Side-chain replacements in a nanobody modelled against a DUF1801 protein

The target is a DUF1801 domain-containing protein from Rasiella rasia, possibly one domain of it: MNPAEQYILEKPEPFRSMLLEVQVYIEQTLPDFDLLYKWRLPIYYSEDCPICYLNVTKGYLDVCFWARTAFNVHLDVLIAEKRKFVKSLRYYKPEDIDGKILIECLEEAYRTKTKGFTAG

The starting nanobody is: QVQLQESGGGLVQAGGSLRLSCAASGRTFSRYAMGWFRKAPGKEREFVAAISRNGGSTYYADSVKGRFAFSRDNAKNTVYLQMNSLKPEDTAVYYCVAAPLLLLILGRPDFGVYWGQGTQVTVSS

Backbone model:
């Protein structure tokens, strides 16, 4: 079993179910993808470009995008905190998952993708 | 959307073999892991097998390990379940499912999944 999938299986509810729902959105949205495991987190790549990673912390699930300079949707909803190249959608409960916003962020991350982990 | 059509079911003697096929139409087939579930009368639907998107990993219920082999041909948008050494307890309607792999393995393809119509497999003693 892929270590990224093992990470998801090991999470307590409701976060395991939330991760599974997010996987559906990601895998239906990206034209192609690979699910890798780096820095102890599941990371989706497309065309060798990192798109997003999934991080369950105490109390929430972050869907974290490498938000390159050209990334320009939903900036009012995305959380950056002190992270320079990462913006996230943060979900505390299953009802927080807005599929339309998630899909649009995934499409933008795909459109602006680069092979590196920096702003581009 | 994906539409799935199973074929290859039928009546077979115990110890015999069948090969089920599931053909996909619509969206790109290669986006999905694929699974087989079965439903026998009076029983809950149960997981039979799953295969990853690229065919690199296969998973089986304990009851079918060593007897069933799951494969996929992404160029033909088709998956195959080779069922050998069939037993009367394998009698069921077999459903092809397209979903993310973990939903299949956990036996919980609740949403965002596509189901076929089912094909009957009957194993006589």
């Amino acid at each position: 079993m892929n270590p990224a999938e093992q990470y998801i299986l090991e999470k307590p509810e409701p976060f395991r179910s939330m991760l599974l729902e997010v996987q559906v959105y990601i895998e239906q949205t990206l034209p192609d993808f690979d699910l890798l495991y780096k820095w102890r987190l599941p990371i989706y790549y497309s065309e060798d470009c990192p798109i997003c990673y999934l991080n369950v912390t105490k109390g929430y699930l972050d869907v974290c995008f490498w938000a390159r300079t050209a990334f320009n949707v939903h900036l009012d909803v995305l959380i950056a905190e002190k992270r320079k190249f990462v913006k996230s959608l943060r979900y505390y409960k299953p009802e927080d998952i807005d599929g339309k916003i998630l899909i649009e962020c995934l499409e933008e991350a795909y459109r602006t993708k680069t092979k590196g982990f920096t702003a581009g | 959307q994906v539409q799935l059509q199973e074929s290859g079911g039928g009546l077979v003697q115990a110890g015999g073999s069948l090969r089920l096929s599931c053909a996909a139409s619509g969206r790109t087939f290669s986006r999905y892991a694929m699974g087989w579930f079965r439903k026998a009368p009076g029983k809950e639907r149960e997981f039979v097998a799953a295969i990853s998107r690229n065919g690199g990993s296969t998973y089986y219920a304990d009851s079918v390990k060593g007897r069933f082999a799951f494969s996929r041909d992404n160029a033909k948008n088709t998956v195959y379940l080779q069922m050998n050494s069939l037993k009367p307890e394998d009698t069921a309607v077999y459903y092809c499912v397209a979903a993310p792999l973990l939903l299949l393995i956990l036996g919980r393809p609740d949403f965002g999944v596509y189901w076929g119509q089912g094909t009957q497999v009957t194993v006589s003693s």

The site is a mostly helical surface where the target's Ile8, Leu9, Leu20 and Val24 form a hydrophobic patch bordered by polar residues. The nanobody's CDR3 loop covers this patch, while its Arg53, in CDR2, lies against the target's Phe33 and hydrogen bonds to that residue's backbone. Numbering is sequential along each chain and follows no antibody scheme. All structures and outcomes come from computational prediction, and none is measured in an assay. Each variant is compared with the baseline, the best design up to that point, and every replacement is in the nanobody.

G107L puts a leucine in place of a CDR3 glycine that has no persistent contact with the target. Predicted binding is weaker. The leucine finds no lasting partner either, and the nanobody's Arg53 loses its hydrogen bond to the target's Phe33 backbone. Glycine may allow a loop shape that leucine disfavors.

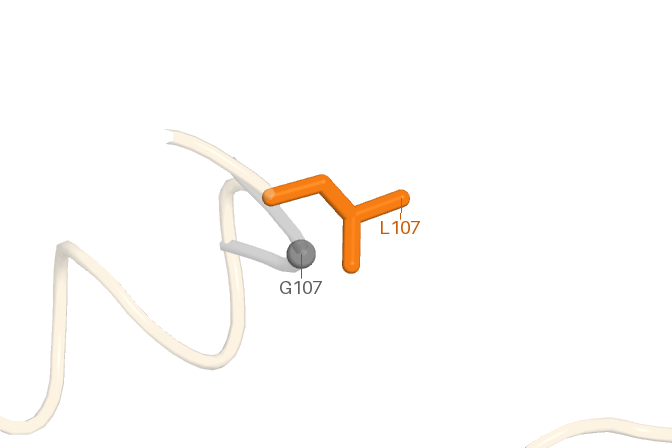
Close-up of G107L, with the old side chain gray, the new one orange and no target residue (blue in these views) near enough to be drawn. Each close-up shows one of several predicted models, with close polar atoms joined by dashes; the description keeps to bonds found in a majority of the models.

L101A shortens a CDR3 leucine that only grazes the target's Glu5. The replacement is predicted to be severely damaging, and the nanobody can no longer be placed with confidence. So light a contact hardly explains the loss, which suggests that Leu101 also supports the loop.

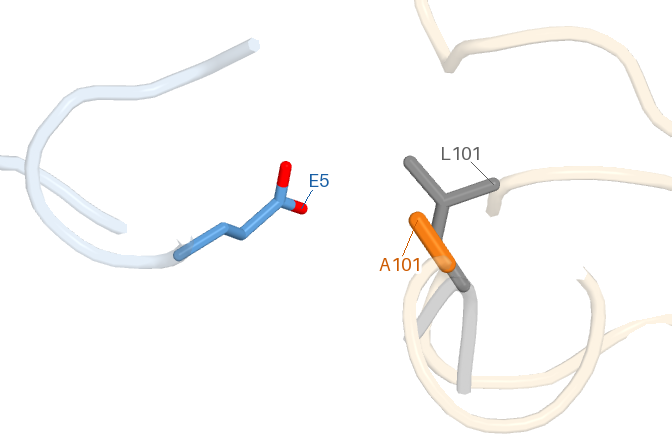
Close-up of L101A with the target's Glu5.

F111T replaces a CDR3 phenylalanine resting against the target's Glu21 and Val24. It is predicted to be tolerated, with no clear gain, so the baseline stays. Threonine keeps only a faint contact with Val24, implying that the ring contributes little.

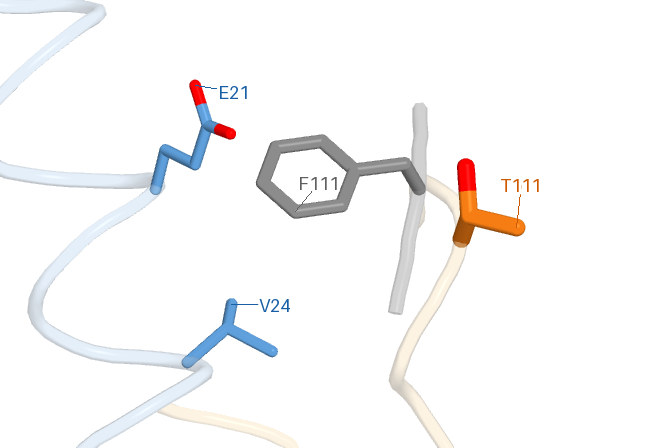
Close-up of F111T with the target's Glu21 and Val24.

L103F enlarges a CDR3 leucine that sits on the target's Leu20 and Val24. The modelled interaction gets weaker. Phenylalanine touches the same residues, and the nanobody's Arg31 even gains a hydrogen bond to the target's Leu30 backbone. The contacts do not explain the decline, although a flat, rigid ring may fit this aliphatic surface less well.

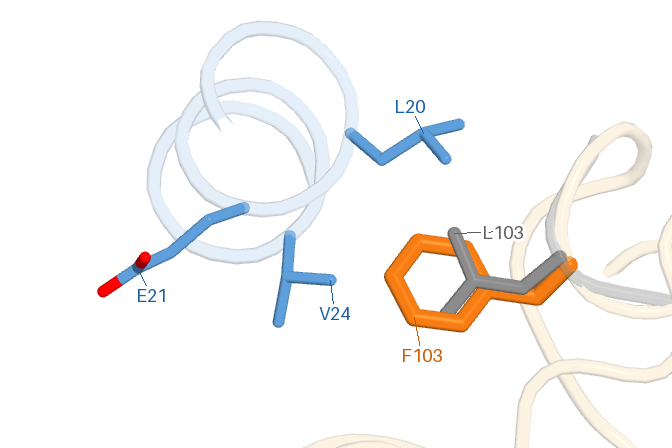
Close-up of L103F with the target's Leu20, Glu21 and Val24.

F111S exchanges the ring lying on the target's Glu21 and Val24 for a small polar side chain. Predicted binding is essentially unchanged, and the replacement is not kept. Like threonine, serine just brushes Val24, so bulk appears to be dispensable here.

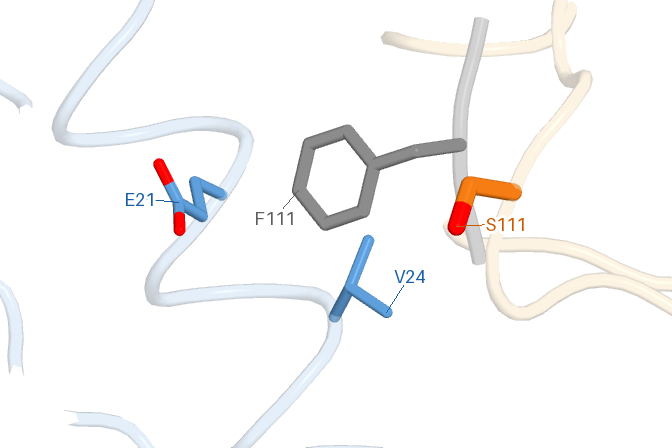
Close-up of F111S with the target's Glu21 and Val24.

I105P alters a CDR3 isoleucine in marginal contact with the target's Met1. This is expected to hurt badly, and no reliable binding arrangement emerges. Proline restricts the backbone and lacks an amide hydrogen, so it may distort the stretch that presents the neighboring leucines to the target.

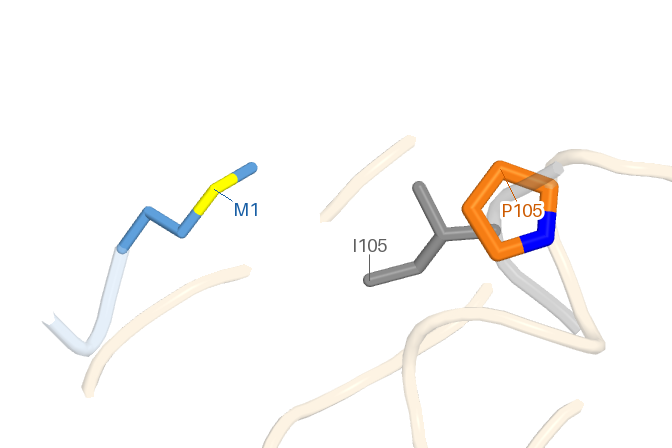
Close-up of I105P with the target's Met1.

F29V reduces the size of a CDR1 residue that makes no sustained contact with the target. The replacement is predicted to be advantageous, and this variant becomes the baseline. Valine does not engage the target either, so any benefit is presumably indirect, perhaps through the way CDR1 settles against the rest of the nanobody.

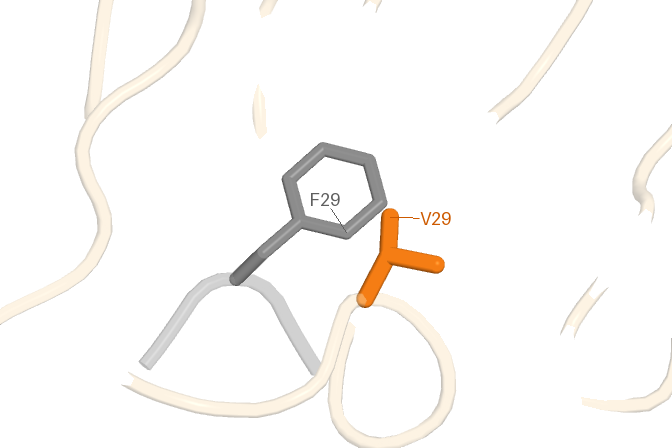
Close-up of F29V, with no target residue near enough to be drawn.

L102S replaces the CDR3 leucine nestled among the target's Met1, Glu5, Ile8, Leu9 and Leu20. Predicted binding is much weaker. Serine retains contact with Leu9 alone. It probably leaves a largely hydrophobic pocket unfilled and offers a hydroxyl where nonpolar surface is needed.

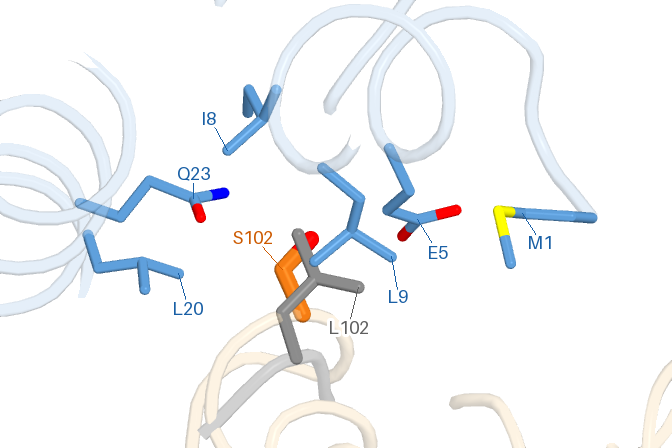
Close-up of L102S with the target's Met1, Glu5, Ile8, Leu9, Leu20 and Gln23.

G112K adds a long, positively charged side chain to a CDR3 glycine whose backbone hydrogen bonds to the target's Gln28. It is predicted to strengthen binding greatly, and the baseline now carries F29V+G112K. The backbone bond persists. The nanobody's Tyr32 gains contact with the target's Glu27, including a hydrogen bond to its backbone, and the nanobody's Val113 meets the target's Val24. Lysine itself forms no salt bridge, so the gain may come from a less flexible backbone that seats the surrounding residues better.

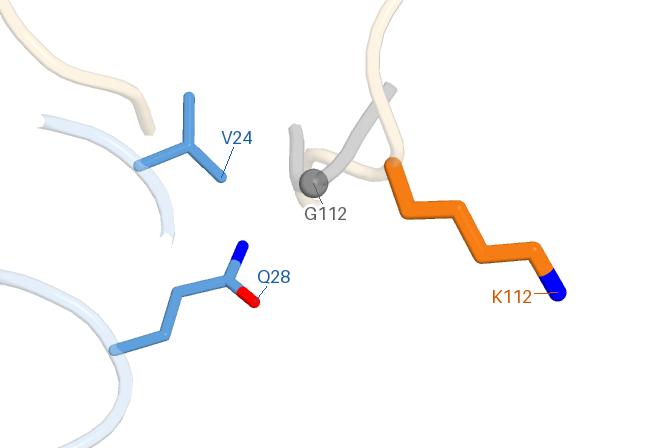
Close-up of G112K with the target's Val24 and Gln28.

R108G removes a CDR3 arginine that, in the current baseline, forms a salt bridge with the target's Glu13 and a hydrogen bond to its Ser17. The modelled interaction weakens. Glycine holds neither partner, and the nanobody's Leu103 also loses contact with the target's Leu20 and Val24. The arginine seems to fasten the loop at the polar rim and thereby keep its hydrophobic part in place.

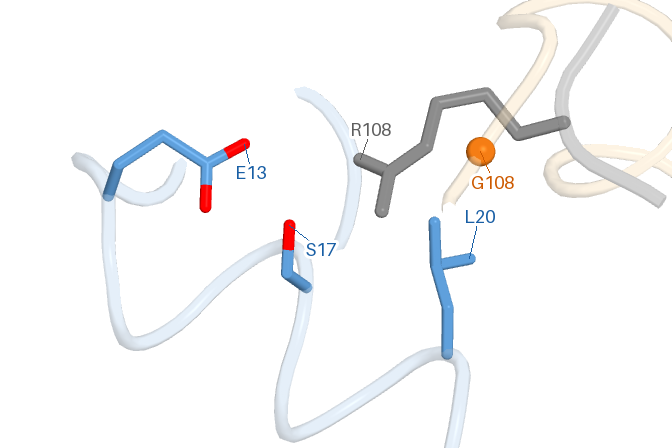
Close-up of R108G with the target's Glu13, Ser17 and Leu20.

L101A is now made in the F29V+G112K baseline, where Leu101 rests fully against the target's Glu5. It is expected to hurt, though less than it did in the starting design. Alanine scarcely reaches Glu5. In CDR1, Arg31 loses its hydrogen bond to the target's Leu30 backbone and Tyr32 loses its hold on the target's Glu27, while Arg27 gains a bond to the target's Gln28 backbone. These wider changes fit a role for Leu101 in supporting the binding loops.

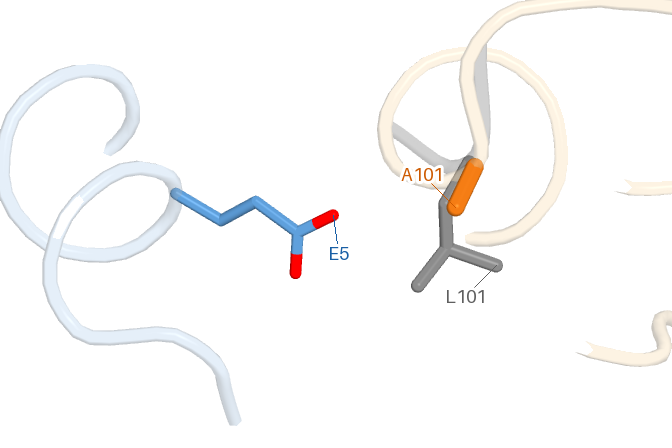
Close-up of L101A with the target's Glu5.

F111Y adds a hydroxyl to the ring, which in this baseline touches the target's Leu20, Glu21 and Val24. The predicted effect is neutral, and phenylalanine is retained. Tyrosine hydrogen bonds to the target's Ser17 backbone and stays against Glu21 but leaves Leu20 and Val24. The nanobody's Tyr59 and Leu101 also part from the target's Met1 and Glu5, respectively. The gains and losses may simply offset one another.

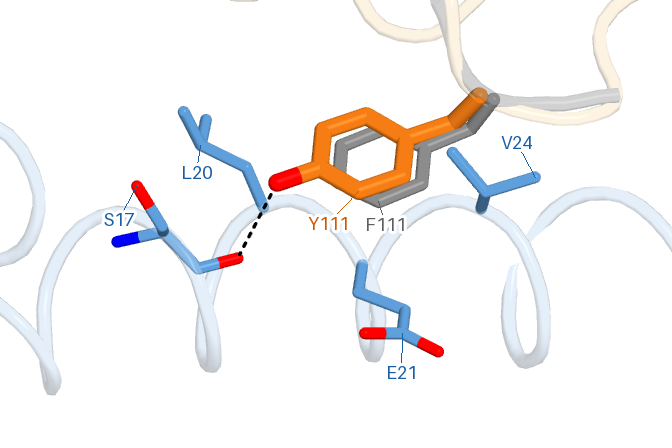
Close-up of F111Y with the target's Ser17, Leu20, Glu21 and Val24.

G107L is likewise made in this baseline, where the glycine still has no regular partner on the target. Here it is predicted to weaken binding sharply. Leucine reaches the target's Leu9, but the nanobody shifts position. Its Arg53 gains a salt bridge with the target's Glu27, and its Leu101 moves onto the target's Leu20 and Gln23. Meanwhile, its Arg31 and Tyr32 lose their hydrogen bonds to the target's backbone, and Arg31 leaves the target's Pro31. In both backgrounds leucine costs hydrogen bonds elsewhere, consistent with a loop that needs glycine's small size or flexibility.

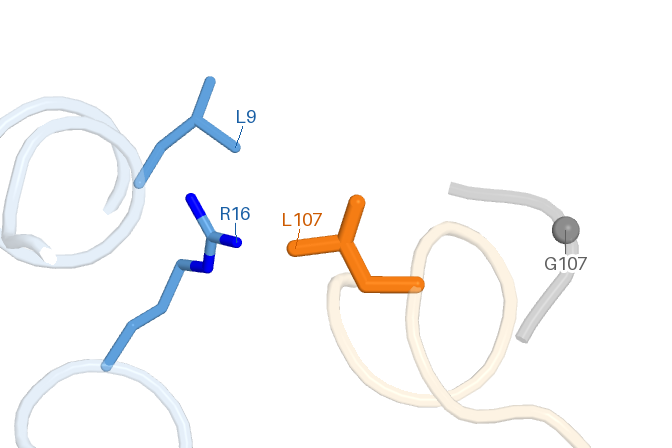
Close-up of G107L with the target's Leu9 and Arg16, the old binder laid onto the new pose.

F111P substitutes proline for the phenylalanine contacting the target's Leu20, Glu21 and Val24. The replacement is predicted to be tolerated but brings no clear benefit and is not carried forward. Proline has no stable contact with the target, while the nanobody's Lys112 picks up the target's Tyr25. Together with the threonine, serine and tyrosine variants, this suggests that position 111 matters little despite lying at the interface.

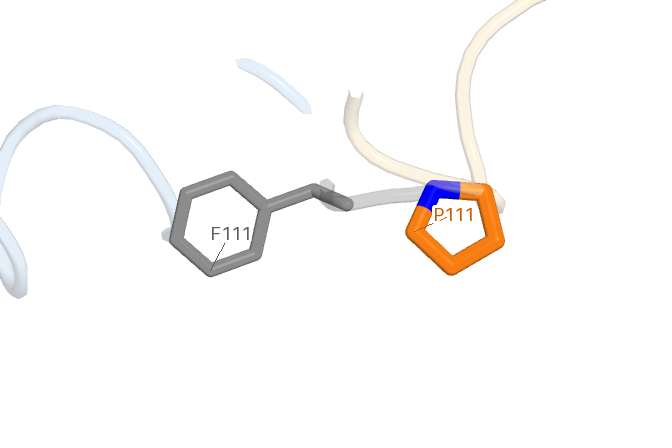
Close-up of F111P, the old binder laid onto the new pose, with no target residue near enough to be drawn.

P100E replaces a CDR3 proline seated against the target's Gln23, Val24 and Glu27. Predicted binding falls steeply, and the nanobody's position on the target becomes uncertain. Glutamate would bring a negative charge close to Glu27 and the nonpolar Val24 while removing proline's backbone constraint, and either change could be responsible.

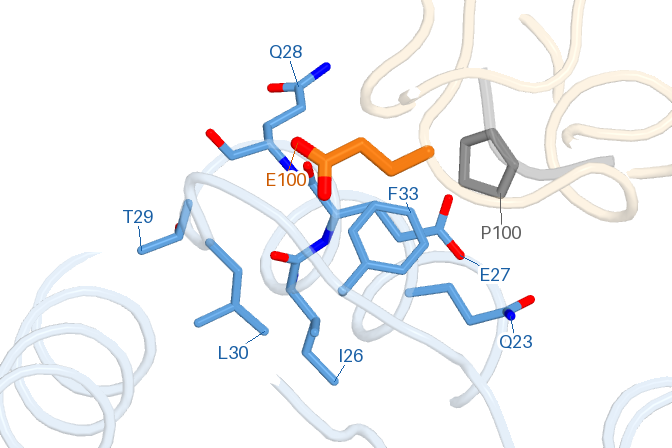
Close-up of P100E laid onto the earlier design's pose, with target residues including Gln23, Glu27, Gln28 and Phe33.

L102W places a large aromatic side chain where leucine contacts the target's Met1, Glu5, Ile8, Leu9 and Leu20. It is predicted to be highly damaging, leaving no trustworthy model of the complex. Tryptophan is probably too bulky. Taken with the serine variant, this points to a pocket that selects for size as well as hydrophobicity.

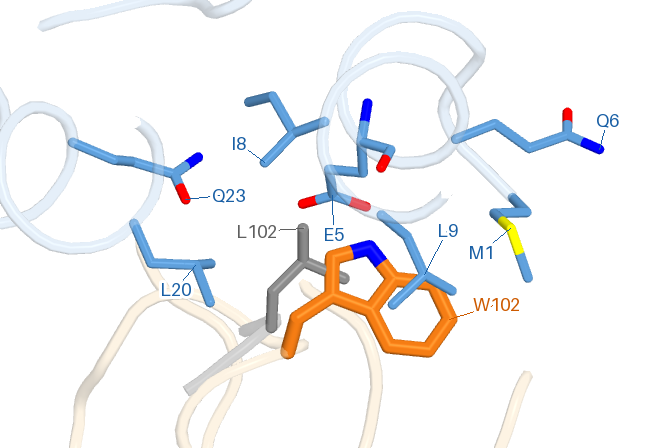
Close-up of L102W with target residues including Met1, Glu5, Ile8, Leu9 and Leu20.

The best design overall is F29V+G112K, with a confidently modelled interface and predicted binding far stronger than at the start. Its sequence is: QVQLQESGGGLVQAGGSLRLSCAASGRTVSRYAMGWFRKAPGKEREFVAAISRNGGSTYYADSVKGRFAFSRDNAKNTVYLQMNSLKPEDTAVYYCVAAPLLLLILGRPDFKVYWGQGTQVTVSS

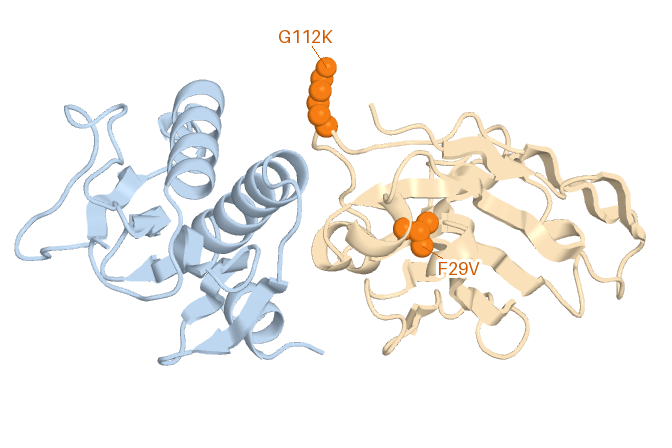
The whole final complex, with the target pale blue, the binder pale orange and the side chains that differ from the start as orange spheres.

For this target, the predictions favor a CDR3 that lays medium-sized aliphatic side chains on the hydrophobic helical patch. The nanobody's Leu102 fills the pocket around the target's Ile8, Leu9 and Leu20, Leu103 covers the target's Leu20 and Val24, and Pro100 and Leu101 flank them. At the rim, the predictions favor arginine at nanobody position 108, facing the target's Glu13 and Ser17, and lysine over glycine at 112, beside the target's Gln28. Valine is preferred to phenylalanine at 29, apparently for indirect reasons. The nanobody's Arg31, Tyr32 and Arg53 add hydrogen bonds to the target's backbone, although these positions are not tested by replacement. Position 111 accepts aromatic, small polar and proline residues without a clear gain.

The predictions disfavor aromatic bulk at nanobody positions 102 and 103, shortened side chains at 101, 102 and 108, and glutamate at 100. They also argue against proline at 105 and leucine at 107, where the original residues hardly contact the target but may maintain the shape of the loop that does.